Target, the DUF3263 domain-containing protein from Rhodococcus: MTQDEVAMFTFALRWAPYGGGDEHILPEFGLLPAVFYRRLQAILMARALDGVEFATRRGLLELCAVKTSGSSSSASSAGRREVTQSV

Starting minibinder: EDLVRRLSGEDRRALDEIARANGFESAAALERYVRRQGYSLRRIARAYLRANPGSMSPRQRRALERILA

Co-folded model of the target and the binder:
Amino acid sequence: MTQDEVAMFTFALRWAPYGGGDEHILPEFGLLPAVFYRRLQAILMARALDGVEFATRRGLLELCAVKTSGSSSSASSAGRREVTQSV
Amino acid sequence: EDLVRRLSGEDRRALDEIARANGFESAAALERYVRRQGYSLRRIARAYLRANPGSMSPRQRRALERILA
Repeated sequence: MTQDEVAMFTFALRWAPYGGGDEHILPEFGLLPAVFYRRLQAILMARALDGVEFATRRGLLELCAVKTSGSSSSASSAGRREVTQSV
Repeated sequence: EDLVRRLSGEDRRALDEIARANGFESAAALERYVRRQGYSLRRIARAYLRANPGSMSPRQRRALERILA
């Protein structure tokens, strides 16, 4: 992981027990909360993170999903379009 | 005041890339949003430079540094 990825991960761990540190993200990282959590989610999903417990990773992914998709996560509930077509 | 208007076209274009990565149409829109949140663009640029050293291109870094100057 890069230094900036580590910093994002560490911040998210610090604030996750409080529902996230959204108001601190802009002054700490220069990012909007949605962008921060979307990048963190991509990092957590795309990489094996050395030294990160599985439950911790899963908890952070859940937090990211809440912060990035609270209103737009239709794919998780409406995935039936996948259709299958094969049928 | 609008710091983005004082930048060269190259630096402004680099900031537009950063702004669009954050969901804004332009760097000027990002600057207005940041000011509404109670911050200056300089403060946010400093935070971005410190927290994201590996996530920006040389052009983007230079544009942020010029905002801090």

All structures and outcomes described here are predicted rather than measured, and real binding may differ.

## Round 1

One would expect the variant with N to A at position 22 to bind far more tightly than the starting design. The starting binder has no reliable placement, whereas A22, in helix 1, rests against target L31 and forms a backbone-to-backbone hydrogen bond with target L32. A small nonpolar side chain may let the two main chains approach. This variant becomes the working design.

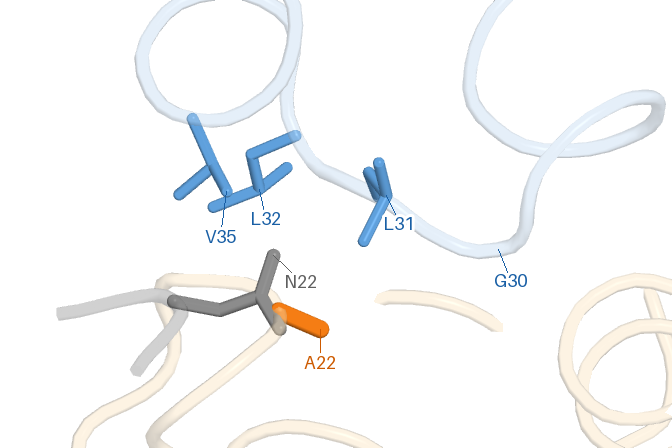
N to A at position 22, with the old side chain gray, the new one orange, and target G30, L31, L32 and V35 blue. These views use one predicted model apiece and draw its polar contacts as dashes; some don't hold up in repeat predictions, and the text doesn't count them.

## Round 2

In the model, Y to T at position 48 seems highly unfavorable to binding. Y48, in helix 3, lies against target G30 and L31; with threonine, the binder's placement becomes uncertain. Threonine is plausibly too short to cover this loop. The mutation is dropped.

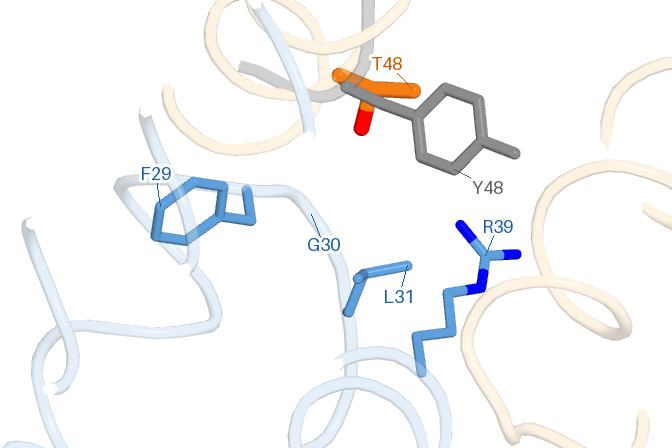
Y to T at position 48, with target F29, G30, L31 and R39.

## Round 3

Together, S to T at position 40, G to Y at position 54 and S to K at position 55 probably improve predicted binding. All sit in loops. Position 40 makes no lasting contact either way, but marginal contacts at the others become firmer: Y54 meets target T2 and D4, and K55 lies along target R39. The larger side chains may add contact surface, though no mutation is isolated. All three are kept.

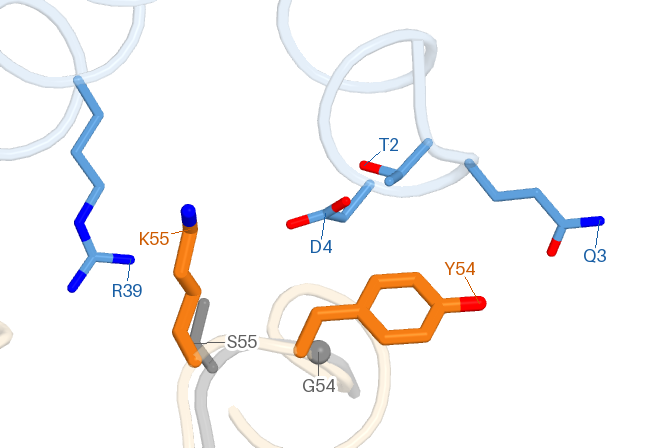
G to Y at position 54 and S to K at position 55, with target T2, Q3, D4 and R39.

## Round 4

In our computational screen, A to Y at position 22 with Y to W at position 48 is predicted to weaken binding greatly. Both original residues touch target L31, and the variant has no dependable pose. Crowding by either larger ring is a possible cause. Neither is kept.

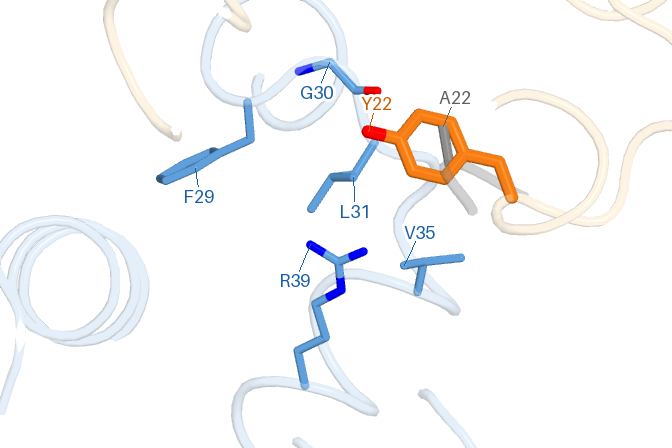
A to Y at position 22, overlaid on the earlier pose, with target F29, G30, L31, V35 and R39.

## Round 5

According to the prediction, Y to I at position 39, A to H at position 51 and Y to G at position 54 make the binder much worse at holding the target. Positions 39 and 51 still meet target P27 and F29, respectively, while position 54 loses target T2 and D4. New contacts from binder R43 and A47 apparently do not compensate, and the cost cannot be assigned to one mutation. The set is discarded.

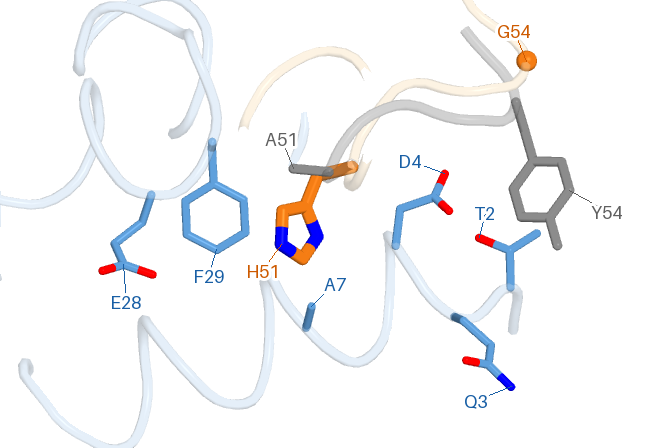
A to H at position 51 and Y to G at position 54, with target T2, D4, E28 and F29.

## Round 6

One would expect the variant with L to F at position 30 and A to L at position 45 to bind more tightly than the working design. F30, in helix 2, only grazes target G30, and L45, in helix 3, has no stable target contact. However, binder V34, Q37 and Y39 now gather around target L26 as binder F24 leaves it, suggesting an indirect effect through helix packing. Both mutations are carried forward.

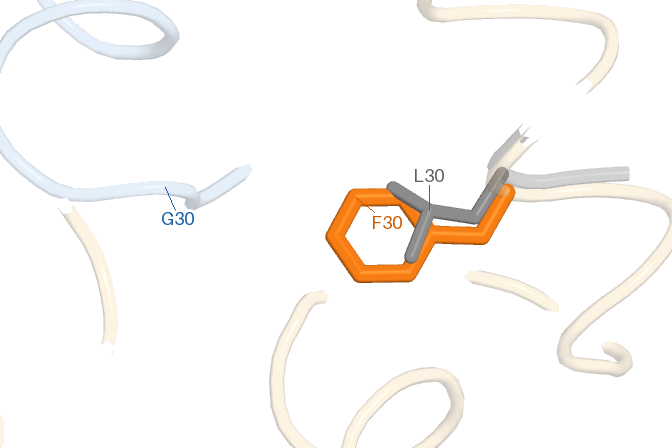
L to F at position 30, with target G30.

## Round 7

The combination of A to E at position 21, F to S at position 30 and N to E at position 52 seems strongly unfavorable to modelled binding. The backbone of A21 and the loop residue N52 both lose hydrogen bonds to target R39, and position 52 also loses its bond to the target F29 backbone. Binder P53 gains a backbone bond to that arginine, apparently an inadequate replacement. S30 may also loosen the binder's own packing. None is kept.

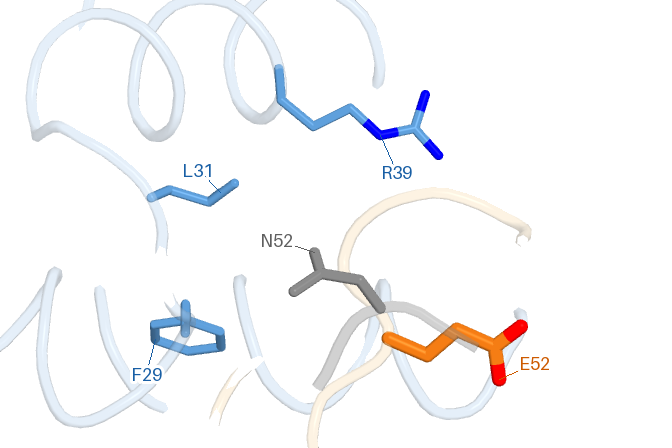
N to E at position 52, with target F29, L31 and R39.

## Round 8

G to L at position 23 with A to G at position 47 probably impairs predicted binding severely. The original residues only skim the target, so their contacts do not explain why the variant cannot be placed reliably. Removing a loop glycine could strain a turn, and adding one to helix 3 could destabilize it. Both are dropped.

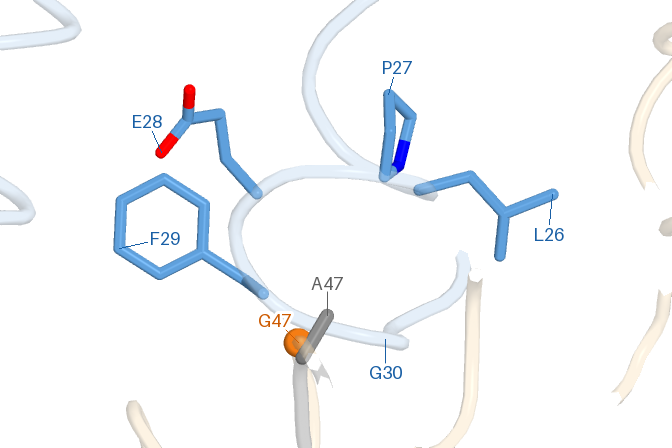
A to G at position 47, with target L26 through G30.

## Round 9

In our computational screen, F to L at position 24 is predicted to leave binding about unchanged. Either side chain at this loop position rests on target L32, suggesting that the hydrophobic contact needs no aromatic ring. The working design retains F24.

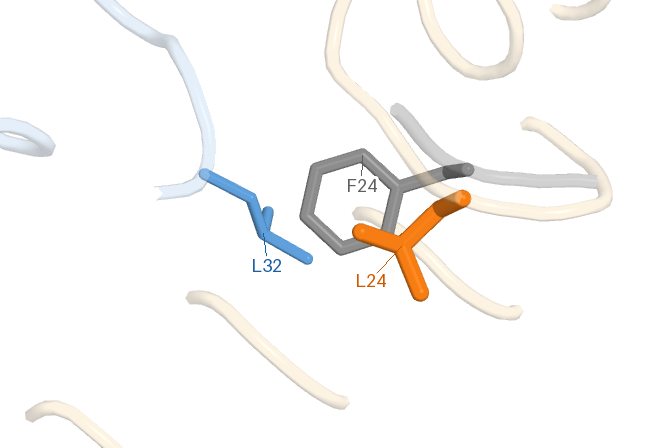
F to L at position 24, with target L32.

## Round 10

According to the prediction, A to M at position 22, Y to F at position 48 and K to S at position 55 greatly weaken the binder's hold. M22 keeps the backbone bond to target L32 but loses the packing against target L31, and binder V34, Q37 and Y39 release target L26. F48 preserves the tyrosine's contacts, while S55 trades packing for a hydrogen bond with target R39. The lost hydrophobic contacts may be responsible. The set is rejected.

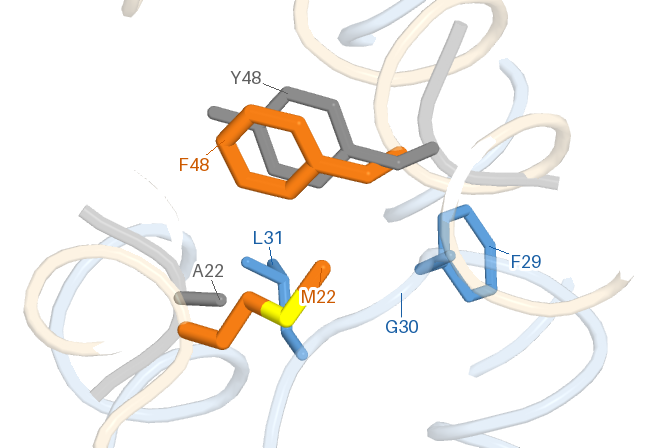
A to M at position 22 and Y to F at position 48, with target F29, G30 and L31.

## Round 11

One would expect the variant with Y to I at position 39, A to P at position 47 and A to H at position 51 to bind far more weakly. The original residues face target L26 through G30, and no credible pose remains after mutation. Proline may disrupt helix 3, but the other two mutations also appear in the unfavorable set of round 5. None is retained.

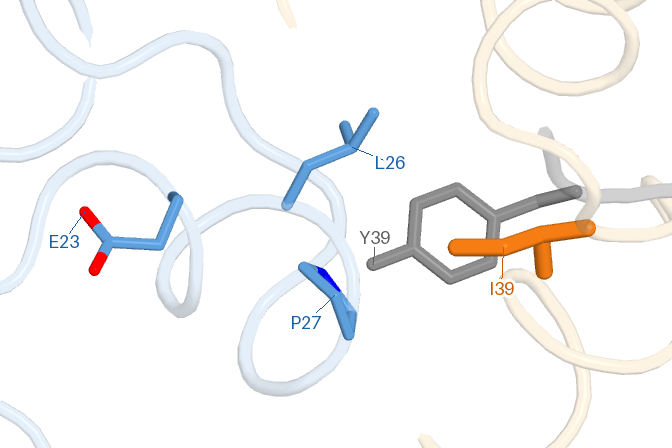
Y to I at position 39, with target E23, L26 and P27.

## Round 12

Y to R at position 48 with Y to A at position 54 seems very unfavorable to computed binding. R48 still reaches target G30 and L31, but A54 gives up target T2 and D4, and binder N52 loses its hydrogen bonds. Either mutation might displace the loop after helix 3. The working design stands.

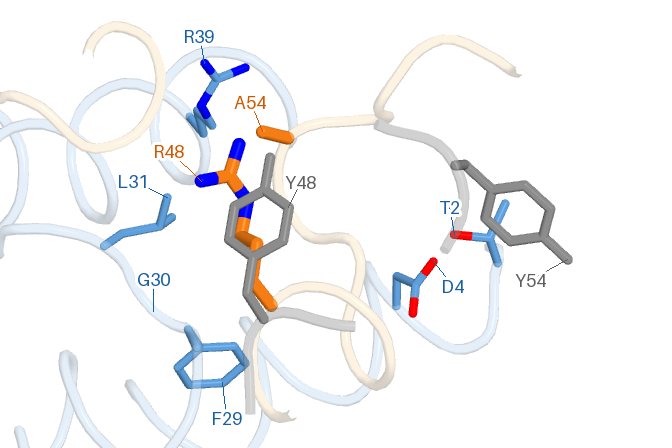
Y to R at position 48 and Y to A at position 54, with target T2, D4, G30, L31 and R39.

## Round 13

F to L at position 24 with N to S at position 52 probably causes a large loss of predicted binding. L24 stays on target L32, whereas S52 merely brushes target F29 and R39, without asparagine's hydrogen bonds. Since L24 alone is neutral in round 9, the likely cause is serine, perhaps too short to bridge these partners. Neither is kept.

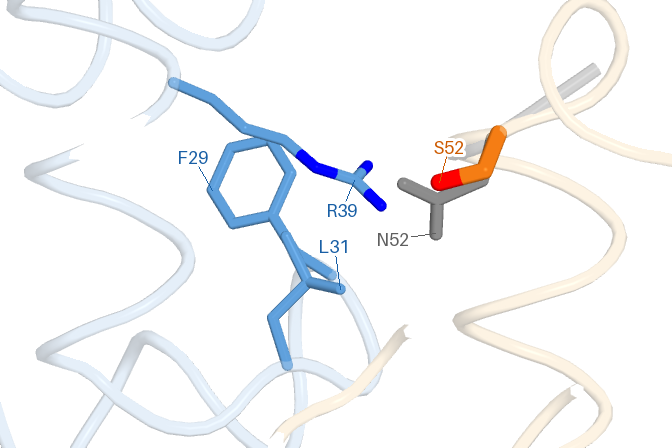
N to S at position 52, with target F29, L31 and R39.

## Round 14

In our computational screen, S to D at position 26 is predicted to have little effect on binding. Neither residue at this loop position engages the target consistently, which may explain why the charge is tolerated. S26 stays.

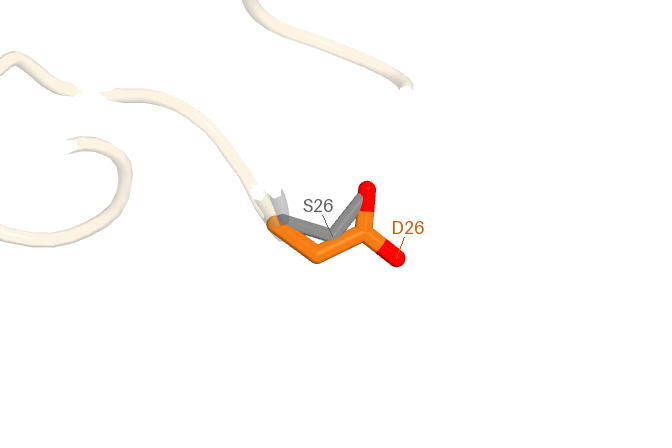
S to D at position 26, with no target residue near enough to draw.

## Round 15

According to the prediction, A to M at position 22 makes the binder worse at holding the target. As in round 10, the backbone bond survives, but position 22 leaves target L31, and binder V34, Q37 and Y39 leave target L26. The longer side chain may shift the binder. The penalty is smaller here, implying that one or both of the other round 10 mutations add to it. A22 stays.

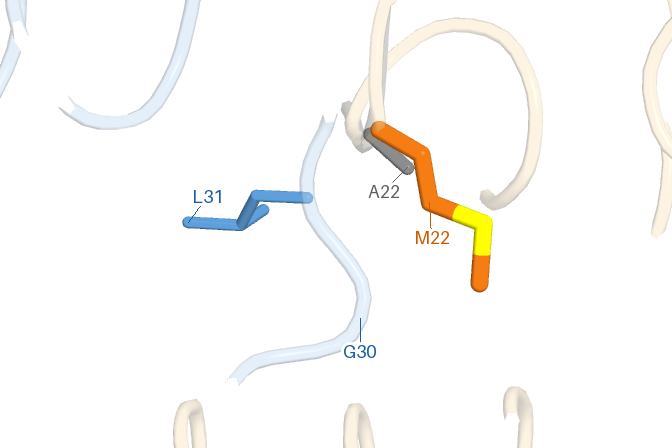
A to M at position 22, with target G30 and L31.

## Round 16

One would expect the variant with A to L at position 21, I to T at position 44 and N to F at position 52 to bind much less tightly. L21 keeps the backbone bond to target R39, while T44, in helix 3, loses target P27. F52 exchanges hydrogen bonds for packing against target D4, M8, F29 and L31, possibly a poor trade, though its effect is not isolated. The set is dropped.

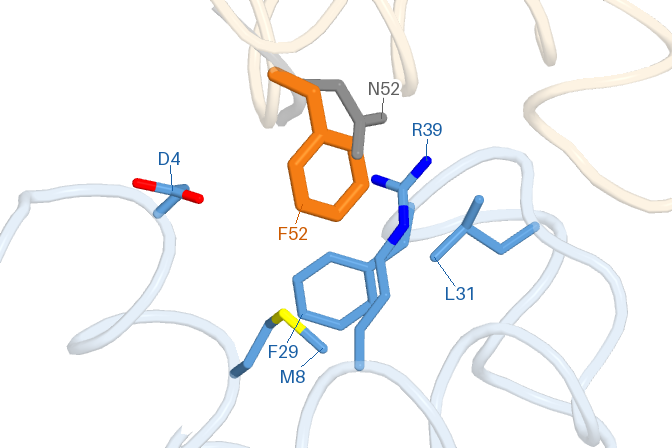
N to F at position 52, with target D4, M8, F29, L31 and R39.

## Round 17

A to N at position 21 with N to L at position 52 seems highly unfavorable to predicted binding. Position 21 again keeps its backbone bond, and L52 makes the same contacts as F52. Binder I44, Y54 and K55 lose target P27, T2 and R39, respectively. Nonpolar bulk again appears unable to replace the asparagine's hydrogen bonds. Neither mutation is kept.

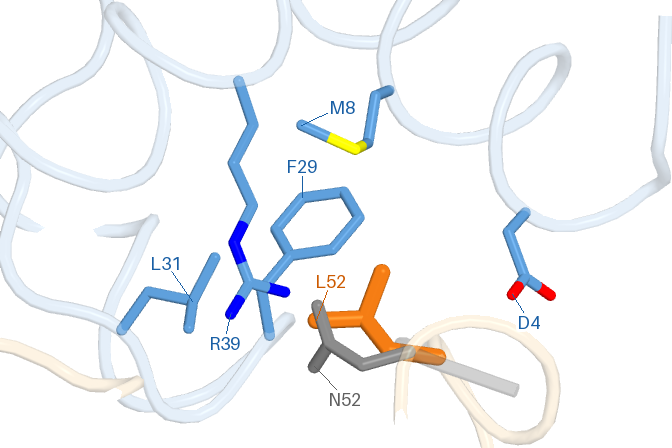
N to L at position 52, with the old binder overlaid on the new pose beside target D4, M8, F29, L31 and R39.

## Final design

The best design is that of round 6, which accumulates the mutations of rounds 1, 3 and 6. It has a confidently modelled interface and is predicted to bind far better than the start.

Final sequence: EDLVRRLSGEDRRALDEIARAAGFESAAAFERYVRRQGYTLRRILRAYLRANPYKMSPRQRRALERILA

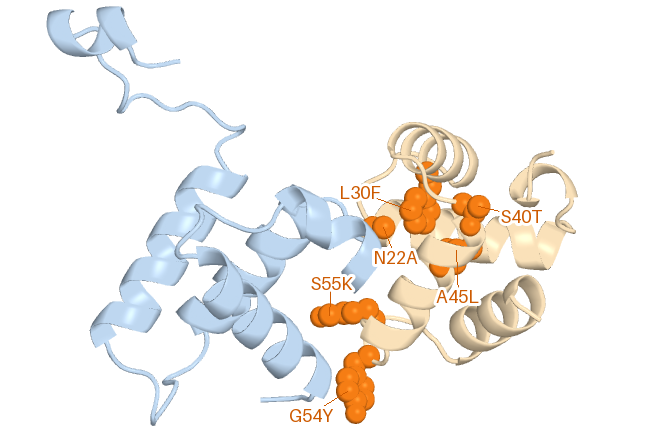
The final complex, with the target pale blue, the binder pale orange and side chains that differ from the start as orange spheres.

The predictions favor a close fit to the target's G30 to L32 loop, with a small alanine at binder position 22 and tyrosine at 48. Beside this fit, they favor hydrogen bonds from binder N52 to the target F29 backbone and R39, and from the backbone of binder position 21 to the same arginine. Binder Y33, V34, Q37, Y39 and I44 supply largely hydrophobic cover for target L26, and binder A51 meets target F29. Either phenylalanine or leucine serves at binder position 24. Binder Y54 and K55, like F30 and L45, are supported only as parts of combined mutations.

The predictions disfavor methionine at binder position 22, threonine at 48 and, by inference, serine at 52. Every other replacement tried at these positions also fares poorly, as do variants lacking Y54 or placing glycine or proline at 47, although that evidence comes only from combinations.